Antibody variants against S-protein homolog 7

The target is S-protein homolog 7 from Arabidopsis thaliana: SKLFPKNQLYFRNSFNRNYDILTVHCKSDKDDLGIHTVARSYVYFFKFGDSIFGDTEIVCTLNHGVSATKYKVTFTAYKESRFVIRFGAIKIWEARDDGIYLTDEDHDAVKMYGW

The starting antibody Fv, numbered sequentially along each chain, is: VH: EVQLVESGGGLVQPGGSLRLSCAASGFTSDIRSMNWVRQAPGKGLEWVGEIFRLGRFVTTHYAESVKGRFTISRDDSKNSLYLQMNSLKTEDTAVYYCARTYFEETDTQIIDLGFDPWGQGTTVTVSS VL: DIVMTQTPLSLSVTPGQPASISCKSSQSLLLSNGITYLNWVLQKPGQSPQRLIYEGSNRASGVPDRFSGSGSGTDFTLKISRVEAEDVGVYYCMQTLGVPTFGQGTKLEIK

The predicted pose of the binder on its target:
Amino acid sequence: SKLFPKNQLYFRNSFNRNYDILTVHCKSDKDDLGIHTVARSYVYFFKFGDSIFGDTEIVCTLNHGVSATKYKVTFTAYKESRFVIRFGAIKIWEARDDGIYLTDEDHDAVKMYGW
Amino acid sequence: EVQLVESGGGLVQPGGSLRLSCAASGFTSDIRSMNWVRQAPGKGLEWVGEIFRLGRFVTTHYAESVKGRFTISRDDSKNSLYLQMNSLKTEDTAVYYCARTYFEETDTQIIDLGFDPWGQGTTVTVSS
Amino acid sequence: DIVMTQTPLSLSVTPGQPASISCKSSQSLLLSNGITYLNWVLQKPGQSPQRLIYEGSNRASGVPDRFSGSGSGTDFTLKISRVEAEDVGVYYCMQTLGVPTFGQGTKLEIK
Repeated sequence: SKLFPKNQLYFRNSFNRNYDILTVHCKSDKDDLGIHTVARSYVYFFKFGDSIFGDTEIVCTLNHGVSATKYKVTFTAYKESRFVIRFGAIKIWEARDDGIYLTDEDHDAVKMYGW
Repeated sequence: EVQLVESGGGLVQPGGSLRLSCAASGFTSDIRSMNWVRQAPGKGLEWVGEIFRLGRFVTTHYAESVKGRFTISRDDSKNSLYLQMNSLKTEDTAVYYCARTYFEETDTQIIDLGFDPWGQGTTVTVSS
Repeated sequence: DIVMTQTPLSLSVTPGQPASISCKSSQSLLLSNGITYLNWVLQKPGQSPQRLIYEGSNRASGVPDRFSGSGSGTDFTLKISRVEAEDVGVYYCMQTLGVPTFGQGTKLEIK
């Protein structure tokens, strides 16, 4: 059995006034996880382990918009702490009409980024 | 098999409040999303809002017509879903249904497969 | 919001005969991920709605195989190969690409 549960990132399309499709593209320094489209009825997610070097970082780009109006935000969706390495993290990133929200152990649906 | 039963409907004056309940029975540990849908007399179906759960994390979303007036909550110890309706208008008159979003989970996706099951409905009449 | 338009709004069918209901969306419900965000729902007389078809063409559990769904991005069809008395009711198409919206409904009656 594994001693350390894997981290999990979840991406939910929570647009309410628009029917925009969310596009999620996440990368680490070793892996490109590809481009995923997420409709309002869908959740995209993936699991991953921390690096033995303590430097795991997942950078994600979220896109939405129609025609000439495009919104694109790139941010660090997960960063391994060098000082505290415990159990797998669970982070839920939500695309809402007014921005990108995070829910995890330290955040209760907090707006982290604007569009 | 999950079954849903609504209650709490009734007659209320404009400006009033009412709380609807939806009791779930059967196998309920995997319910991720619950919805309220209403049907005005002689009209079609209209989505009202949802409550979505992923583990211990919970979010809610509402139709613009009810945002700020209606609040959806859940009580997992009672397997119940609630719709608190405030500042009611005659336009809110309808049969209110609760419905579960049926999900399929793959290695990388949680996929919405529509609403199943639906409850039997409870009638709300907003009239002076 | 995505507007869903059904035709016909009423349909009277002799038992054993086929029936066909059309649903059109104001925009494509098919995404590049290959998924079509269309559902069909039946509300029998005096009953609550029940799921019939999801993702455009997949039958929900317990739905007889005489029901079939088909369609492309904006144009969808629900077919009943041989209508039975238990099929009476109002049929709605519903999209979940955005905020869920429903068609006006098609009332199916037996002649």

Every structure and effect described here comes from computational prediction, not from measurement.

Problem. Heavy-chain Thr108 lies against target Tyr44 and pairs its backbone with Phe45, while heavy-chain Gln109 grazes the same strand. What do Thr108Tyr and Gln109Arg do to the starting design, our parent?

Solution. They bring a large predicted loss. The antibody cannot be placed reliably, so contacts offer no explanation.

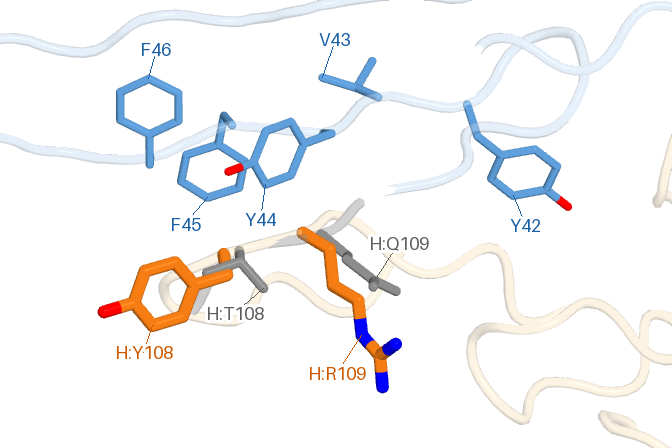
Heavy-chain Thr108Tyr and Gln109Arg near target Tyr44 and Phe45, with old side chains gray, new ones orange and target residues blue. Throughout, dashed lines are the polar contacts of just the one model drawn; the text counts only contacts that most of the models share.

Problem. Heavy-chain Leu54 touches target Tyr10 and Ile92, and heavy-chain Thr59 meets target Glu94. Heavy-chain Ile111 and light-chain Ile35 both contact target Tyr42. How do heavy-chain Leu54Glu, Thr59Trp and Ile111Met fare with light-chain Ile35Trp?

Solution. The set is predicted to be severely damaging. No dependable structure emerges, though placing a charge against a hydrophobic patch may contribute.

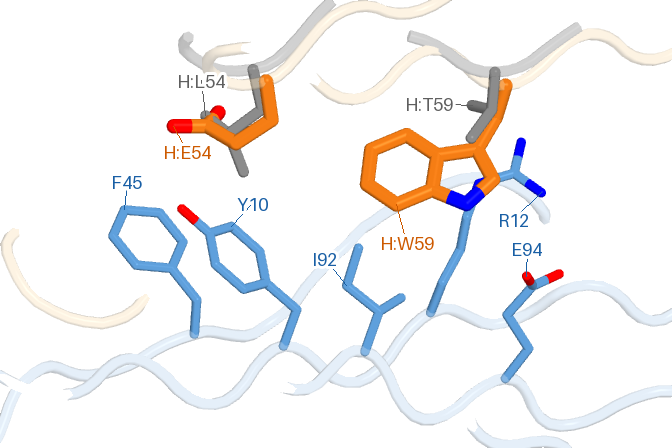
Heavy-chain Thr59Trp and Leu54Glu near target Tyr10, Ile92 and Glu94, with the parent overlaid on the new pose.

Problem. Heavy-chain Asp112 hydrogen-bonds to target Ser41, and light-chain Leu97 pairs backbones with target Arg40. What follows from heavy-chain Asp112Thr and light-chain Leu97Trp?

Solution. A loss is predicted, with a binding geometry too uncertain to show why.

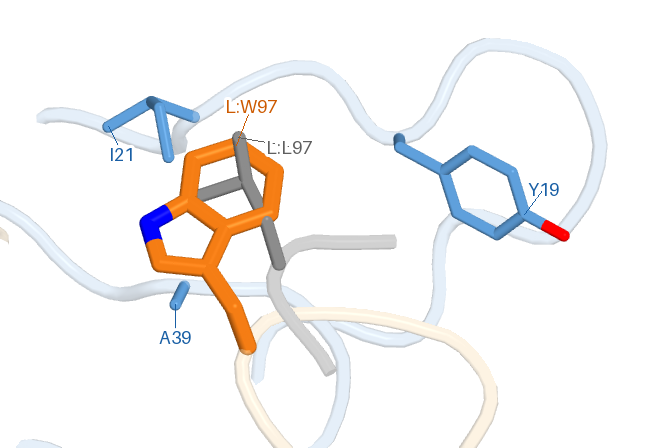
Light-chain Leu97Trp near target Tyr19, Ile21 and Ala39.

Problem. Heavy-chain Phe57 covers target Ile90, Ile92, Thr103 and Asp104, beside the patch under heavy-chain Leu54. What if Leu54Phe and Phe57Val relocate the aromatic ring?

Solution. This is predicted to be probably damaging. The antibody shifts: Phe54 adds target Val43, but Val57 retains only target Thr103, and heavy-chain Glu50 loses its salt bridge to target Arg12. The added packing may not repay those losses.

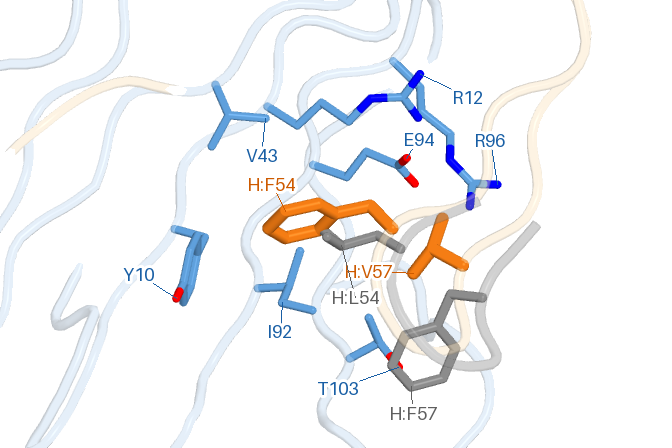
Heavy-chain Phe57Val and Leu54Phe near target Val43, Ile92 and Thr103, with the parent overlaid on the new pose.

Problem. Heavy-chain Tyr102 has no lasting target contact, and its neighbor Phe103 only brushes target Ser41. Do Tyr102Glu and Phe103His matter?

Solution. The prediction is a probable loss. Neither new residue holds a contact, and heavy-chain Glu50 loses its salt bridge to target Arg40, suggesting an indirect effect through loop shape.

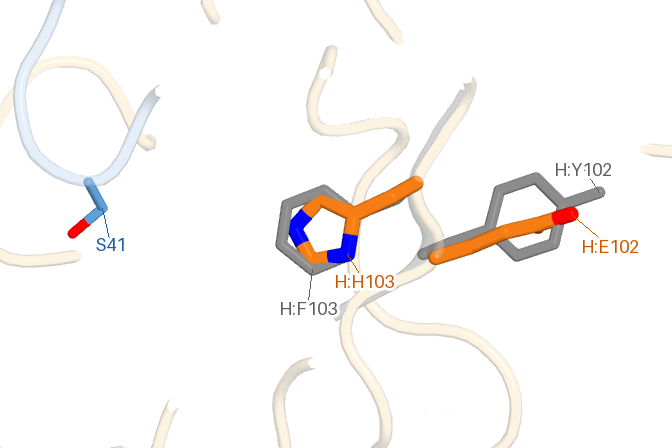
Heavy-chain Phe103His and Tyr102Glu with target Ser41.

Problem. Heavy-chain Arg56 forms a salt bridge with target Glu105, while its neighbor Phe57 rests on the patch around target Ile92. What about Arg56Lys with Phe57Met?

Solution. A predicted loss is likely, though uncertain. Lys56 pairs with target Asp108 and Met57 reaches target Arg12, Ile92 and Glu94, while some contacts with target Ser41 disappear. These exchanges give no clear cause.

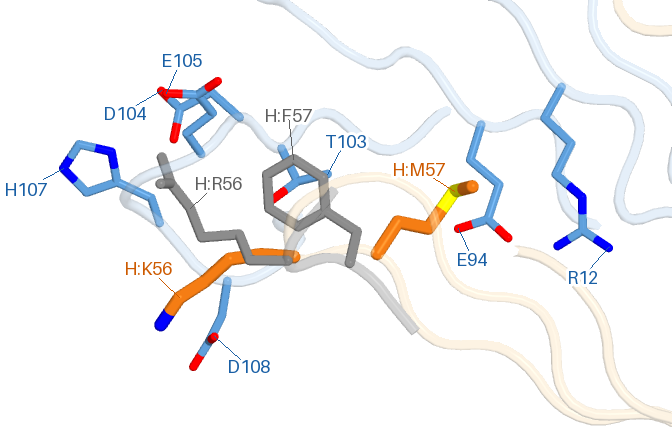
Heavy-chain Phe57Met and Arg56Lys near target Arg12, Glu94 and Asp108, with the parent overlaid on the new pose.

Problem. Suppose heavy-chain Phe57Met, at that same patch, comes instead with Phe103Thr, replacing the ring that skims target Ser41. What happens?

Solution. The pair is predicted to be advantageous, and this design becomes the parent. Met57 contacts target Arg12, Ile92, Glu94 and Thr103, while the new threonine has no steady partner. Heavy-chain Arg56 gains target His107 and a salt bridge to Asp108. Since Met57 also appeared in the previous design, keeping arginine or changing position 103 may make the difference.

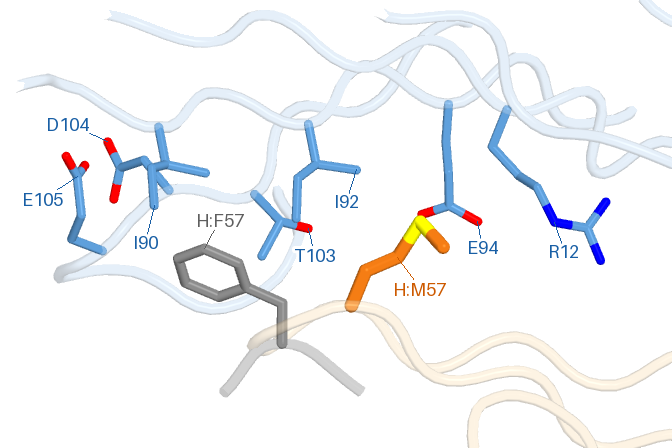
Heavy-chain Phe57Met near target Arg12, Ile92, Glu94 and Thr103.

Problem. Heavy-chain Thr108 and Ile111 contact target Tyr44 and Tyr42, respectively. Light-chain Thr96 now lacks a steady partner, and light-chain Leu97 grazes target Ala39 and Arg40. What comes of heavy-chain Thr108Leu and Ile111Asn with light-chain Thr96His and Leu97His?

Solution. They are predicted to be tolerated, and the parent stays. Both tyrosine contacts and the backbone bond to target Phe45 survive, and His97 meets target Tyr19. Preserving the strand pairing may matter more than these particular side chains.

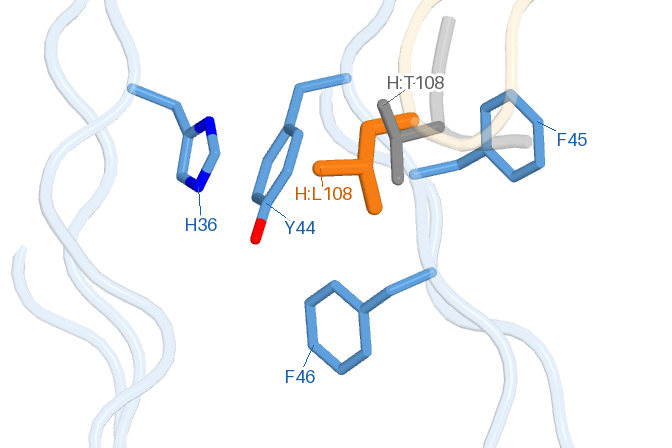
Heavy-chain Thr108Leu near target Tyr44 and Phe45.

Problem. Heavy-chain Glu105 and, faintly, Asp107 touch target Phe45, while heavy-chain Thr108 and Gln109 lie against target Tyr44 and Tyr42. How do the more hydrophobic Glu105Met, Asp107Trp, Thr108Met and Gln109Leu fare?

Solution. Together they give a predicted loss. Met108 adds target His36 and Leu109 moves to target Tyr44, but Trp107 hardly engages. The loop may be trading well-solvated groups for greasy surface that it cannot bury.

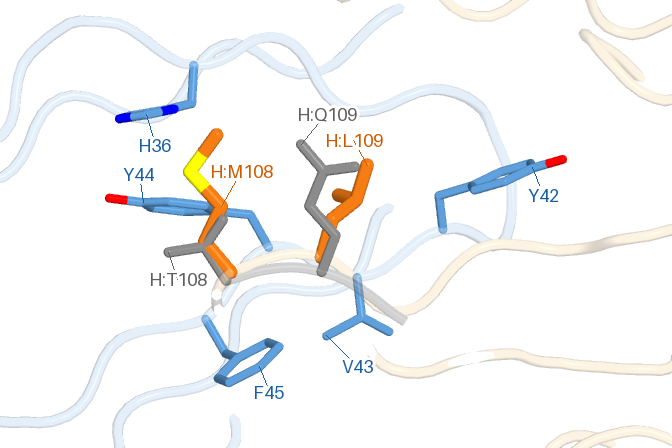
Heavy-chain Thr108Met and Gln109Leu near target His36, Tyr42 and Tyr44.

Problem. Heavy-chain Gly55 scarcely reaches target Ile92, and light-chain Val99 just brushes target Arg40. What do heavy-chain Gly55Tyr and light-chain Val99Ile do?

Solution. They yield a predicted gain, and both enter the parent. Tyr55 settles against target Tyr10, Ile90 and Ile92 and hydrogen-bonds to that tyrosine, while Ile99 rests on target Arg40. Both plausibly fill unused space, though their contributions cannot be separated.

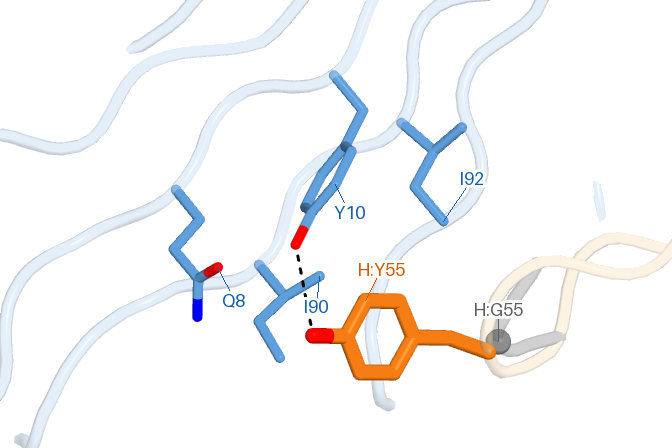
Heavy-chain Gly55Tyr near target Tyr10, Ile90 and Ile92.

Problem. Heavy-chain Met57 spans target Arg12, Ile92, Glu94 and Thr103, whereas light-chain Thr96 holds no contact. What is the effect of heavy-chain Met57Ala with light-chain Thr96Asn?

Solution. The prediction is essentially unchanged, so neither is kept. Ala57 retains target Ile92 and Thr103, and the Asn96 backbone bonds to target Ser41. Methionine's extra reach may be dispensable.

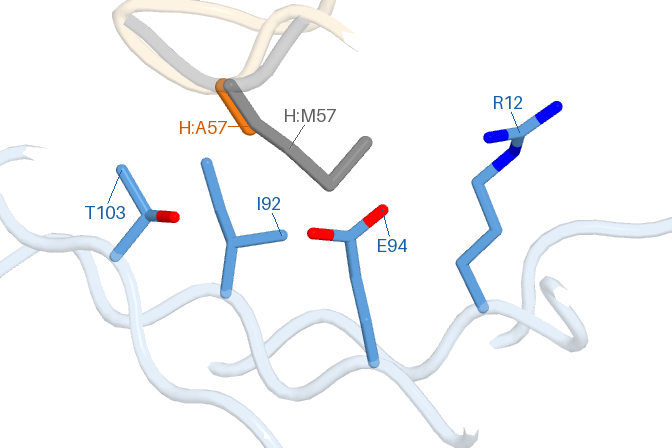
Heavy-chain Met57Ala near target Arg12, Ile92, Glu94 and Thr103.

Problem. Heavy-chain Asp107 lies at the fringe of target Phe45. What if Asp107Glu accompanies heavy-chain Met57Ala?

Solution. This is predicted to be tolerated, leaving the parent in place. Glu107 remains peripheral and keeps the charge, which probably explains its lack of effect.

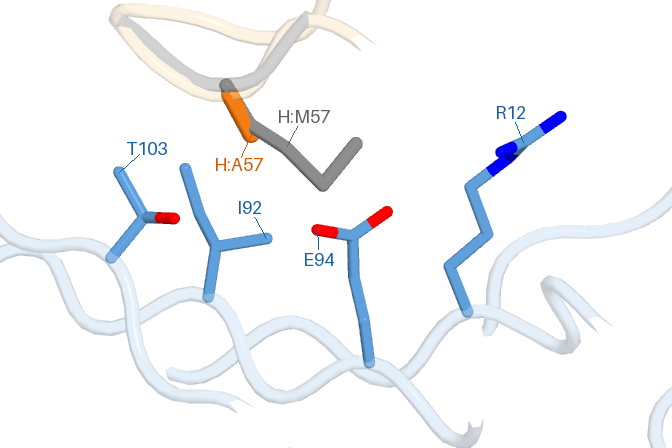
Heavy-chain Met57Ala beside target Ile92 and Thr103.

Problem. Heavy-chain Gln109 now lightly touches target Val43 and Phe45. How does Gln109Glu fare alongside heavy-chain Met57Ala?

Solution. Neither gain nor loss is predicted, and the parent stands. Glu109 leans on target Tyr42, apparently to little net effect.

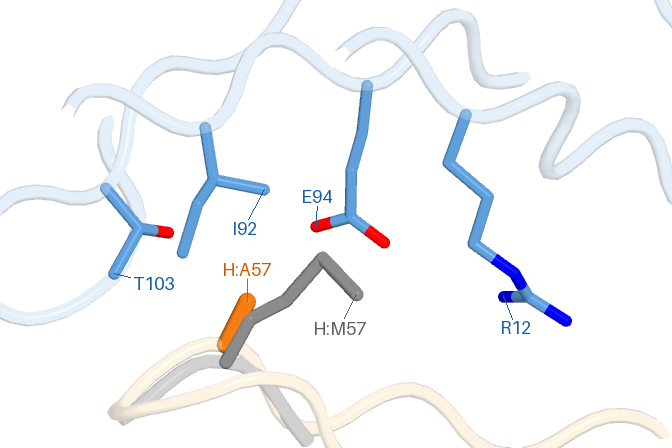
Heavy-chain Met57Ala with target Arg12, Ile92, Glu94 and Thr103.

Problem. Heavy-chain Tyr55 engages target Tyr10, Ile90 and Ile92, and light-chain Ile99 contacts target Arg40. What follows from heavy-chain Tyr55Ile and light-chain Ile99Glu?

Solution. The predicted loss is large. Ile55 keeps both target isoleucines but loses Tyr10. Glu99 forms a salt bridge with target Arg40, while heavy-chain Glu50 loses its own. The missing ring, competition between the acids, or both could be responsible.

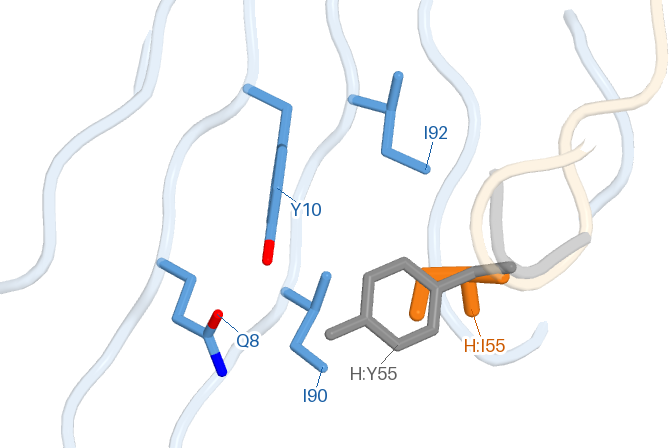
Heavy-chain Tyr55Ile near target Tyr10, Ile90 and Ile92.

Problem. Heavy-chain Ile111 now only skims target Tyr42. What happens when Ile111Arg joins heavy-chain Met57Ala and Gln109Glu and light-chain Thr96Asn, at the sites already described?

Solution. The combination is predicted to be advantageous, and all four mutations are kept. Arg111 lies against target Tyr42, to which the heavy-chain Asp112 backbone now hydrogen-bonds. Ala57 keeps target Ile92 and Thr103, Glu109 and Asn96 make only glancing contacts, and heavy-chain Tyr55 loses its hydrogen bond. The other three mutations were neutral in pairs, which points toward arginine, whose flat charged group suits an aromatic ring, but no design tests it alone.

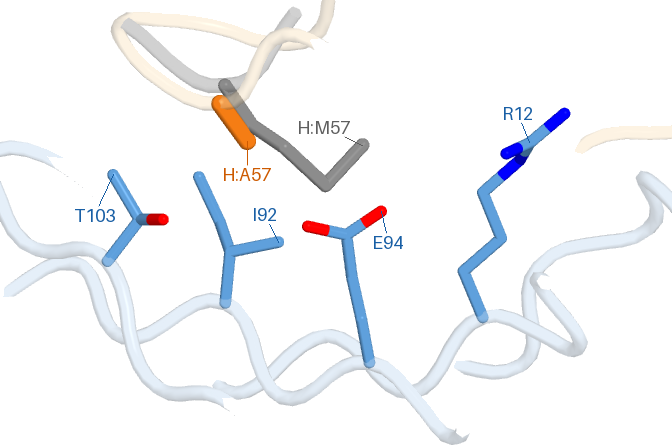
Heavy-chain Met57Ala against target Ile92 and Thr103.

This design is the best of the series, with a large predicted gain over the start. It carries heavy-chain Gly55Tyr, Phe57Ala, Phe103Thr, Gln109Glu and Ile111Arg, with light-chain Thr96Asn and Val99Ile: VH: EVQLVESGGGLVQPGGSLRLSCAASGFTSDIRSMNWVRQAPGKGLEWVGEIFRLYRAVTTHYAESVKGRFTISRDDSKNSLYLQMNSLKTEDTAVYYCARTYTEETDTEIRDLGFDPWGQGTTVTVSS VL: DIVMTQTPLSLSVTPGQPASISCKSSQSLLLSNGITYLNWVLQKPGQSPQRLIYEGSNRASGVPDRFSGSGSGTDFTLKISRVEAEDVGVYYCMQNLGIPTFGQGTKLEIK

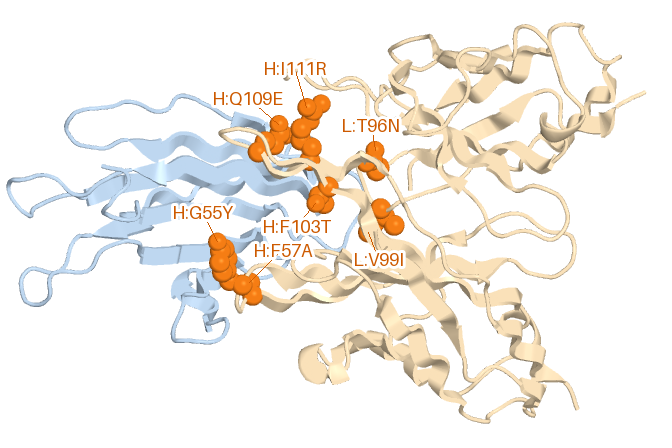
The final complex, with the target pale blue, the antibody pale orange and side chains that differ from the start as orange spheres.

What, then, does this target want? The predictions favor a heavy-chain CDR3 that pairs with the target strand, using the backbones of Thr108 and Ile110 to bind target Phe45 and Val43, with heavy-chain Arg111 against target Tyr42. They favor hydrophobic cover over target Tyr10, Ile90 and Ile92 from heavy-chain Leu54 and an aromatic residue at 55. With that tyrosine present, position 57 can be small.

Around this core, the favored designs match charges: heavy-chain Glu50 with target Arg12 and Arg40, and heavy-chain Arg56 with target Asp108. Light-chain position 99 stays nonpolar.

The warnings all come from combined mutations and are therefore tentative. The predictions disfavor acids at heavy-chain 54 or light-chain 99, tyrosine with arginine at heavy-chain 108 and 109, heavy-chain Thr112 with light-chain Trp97, and a broadly hydrophobic heavy-chain CDR3 tip.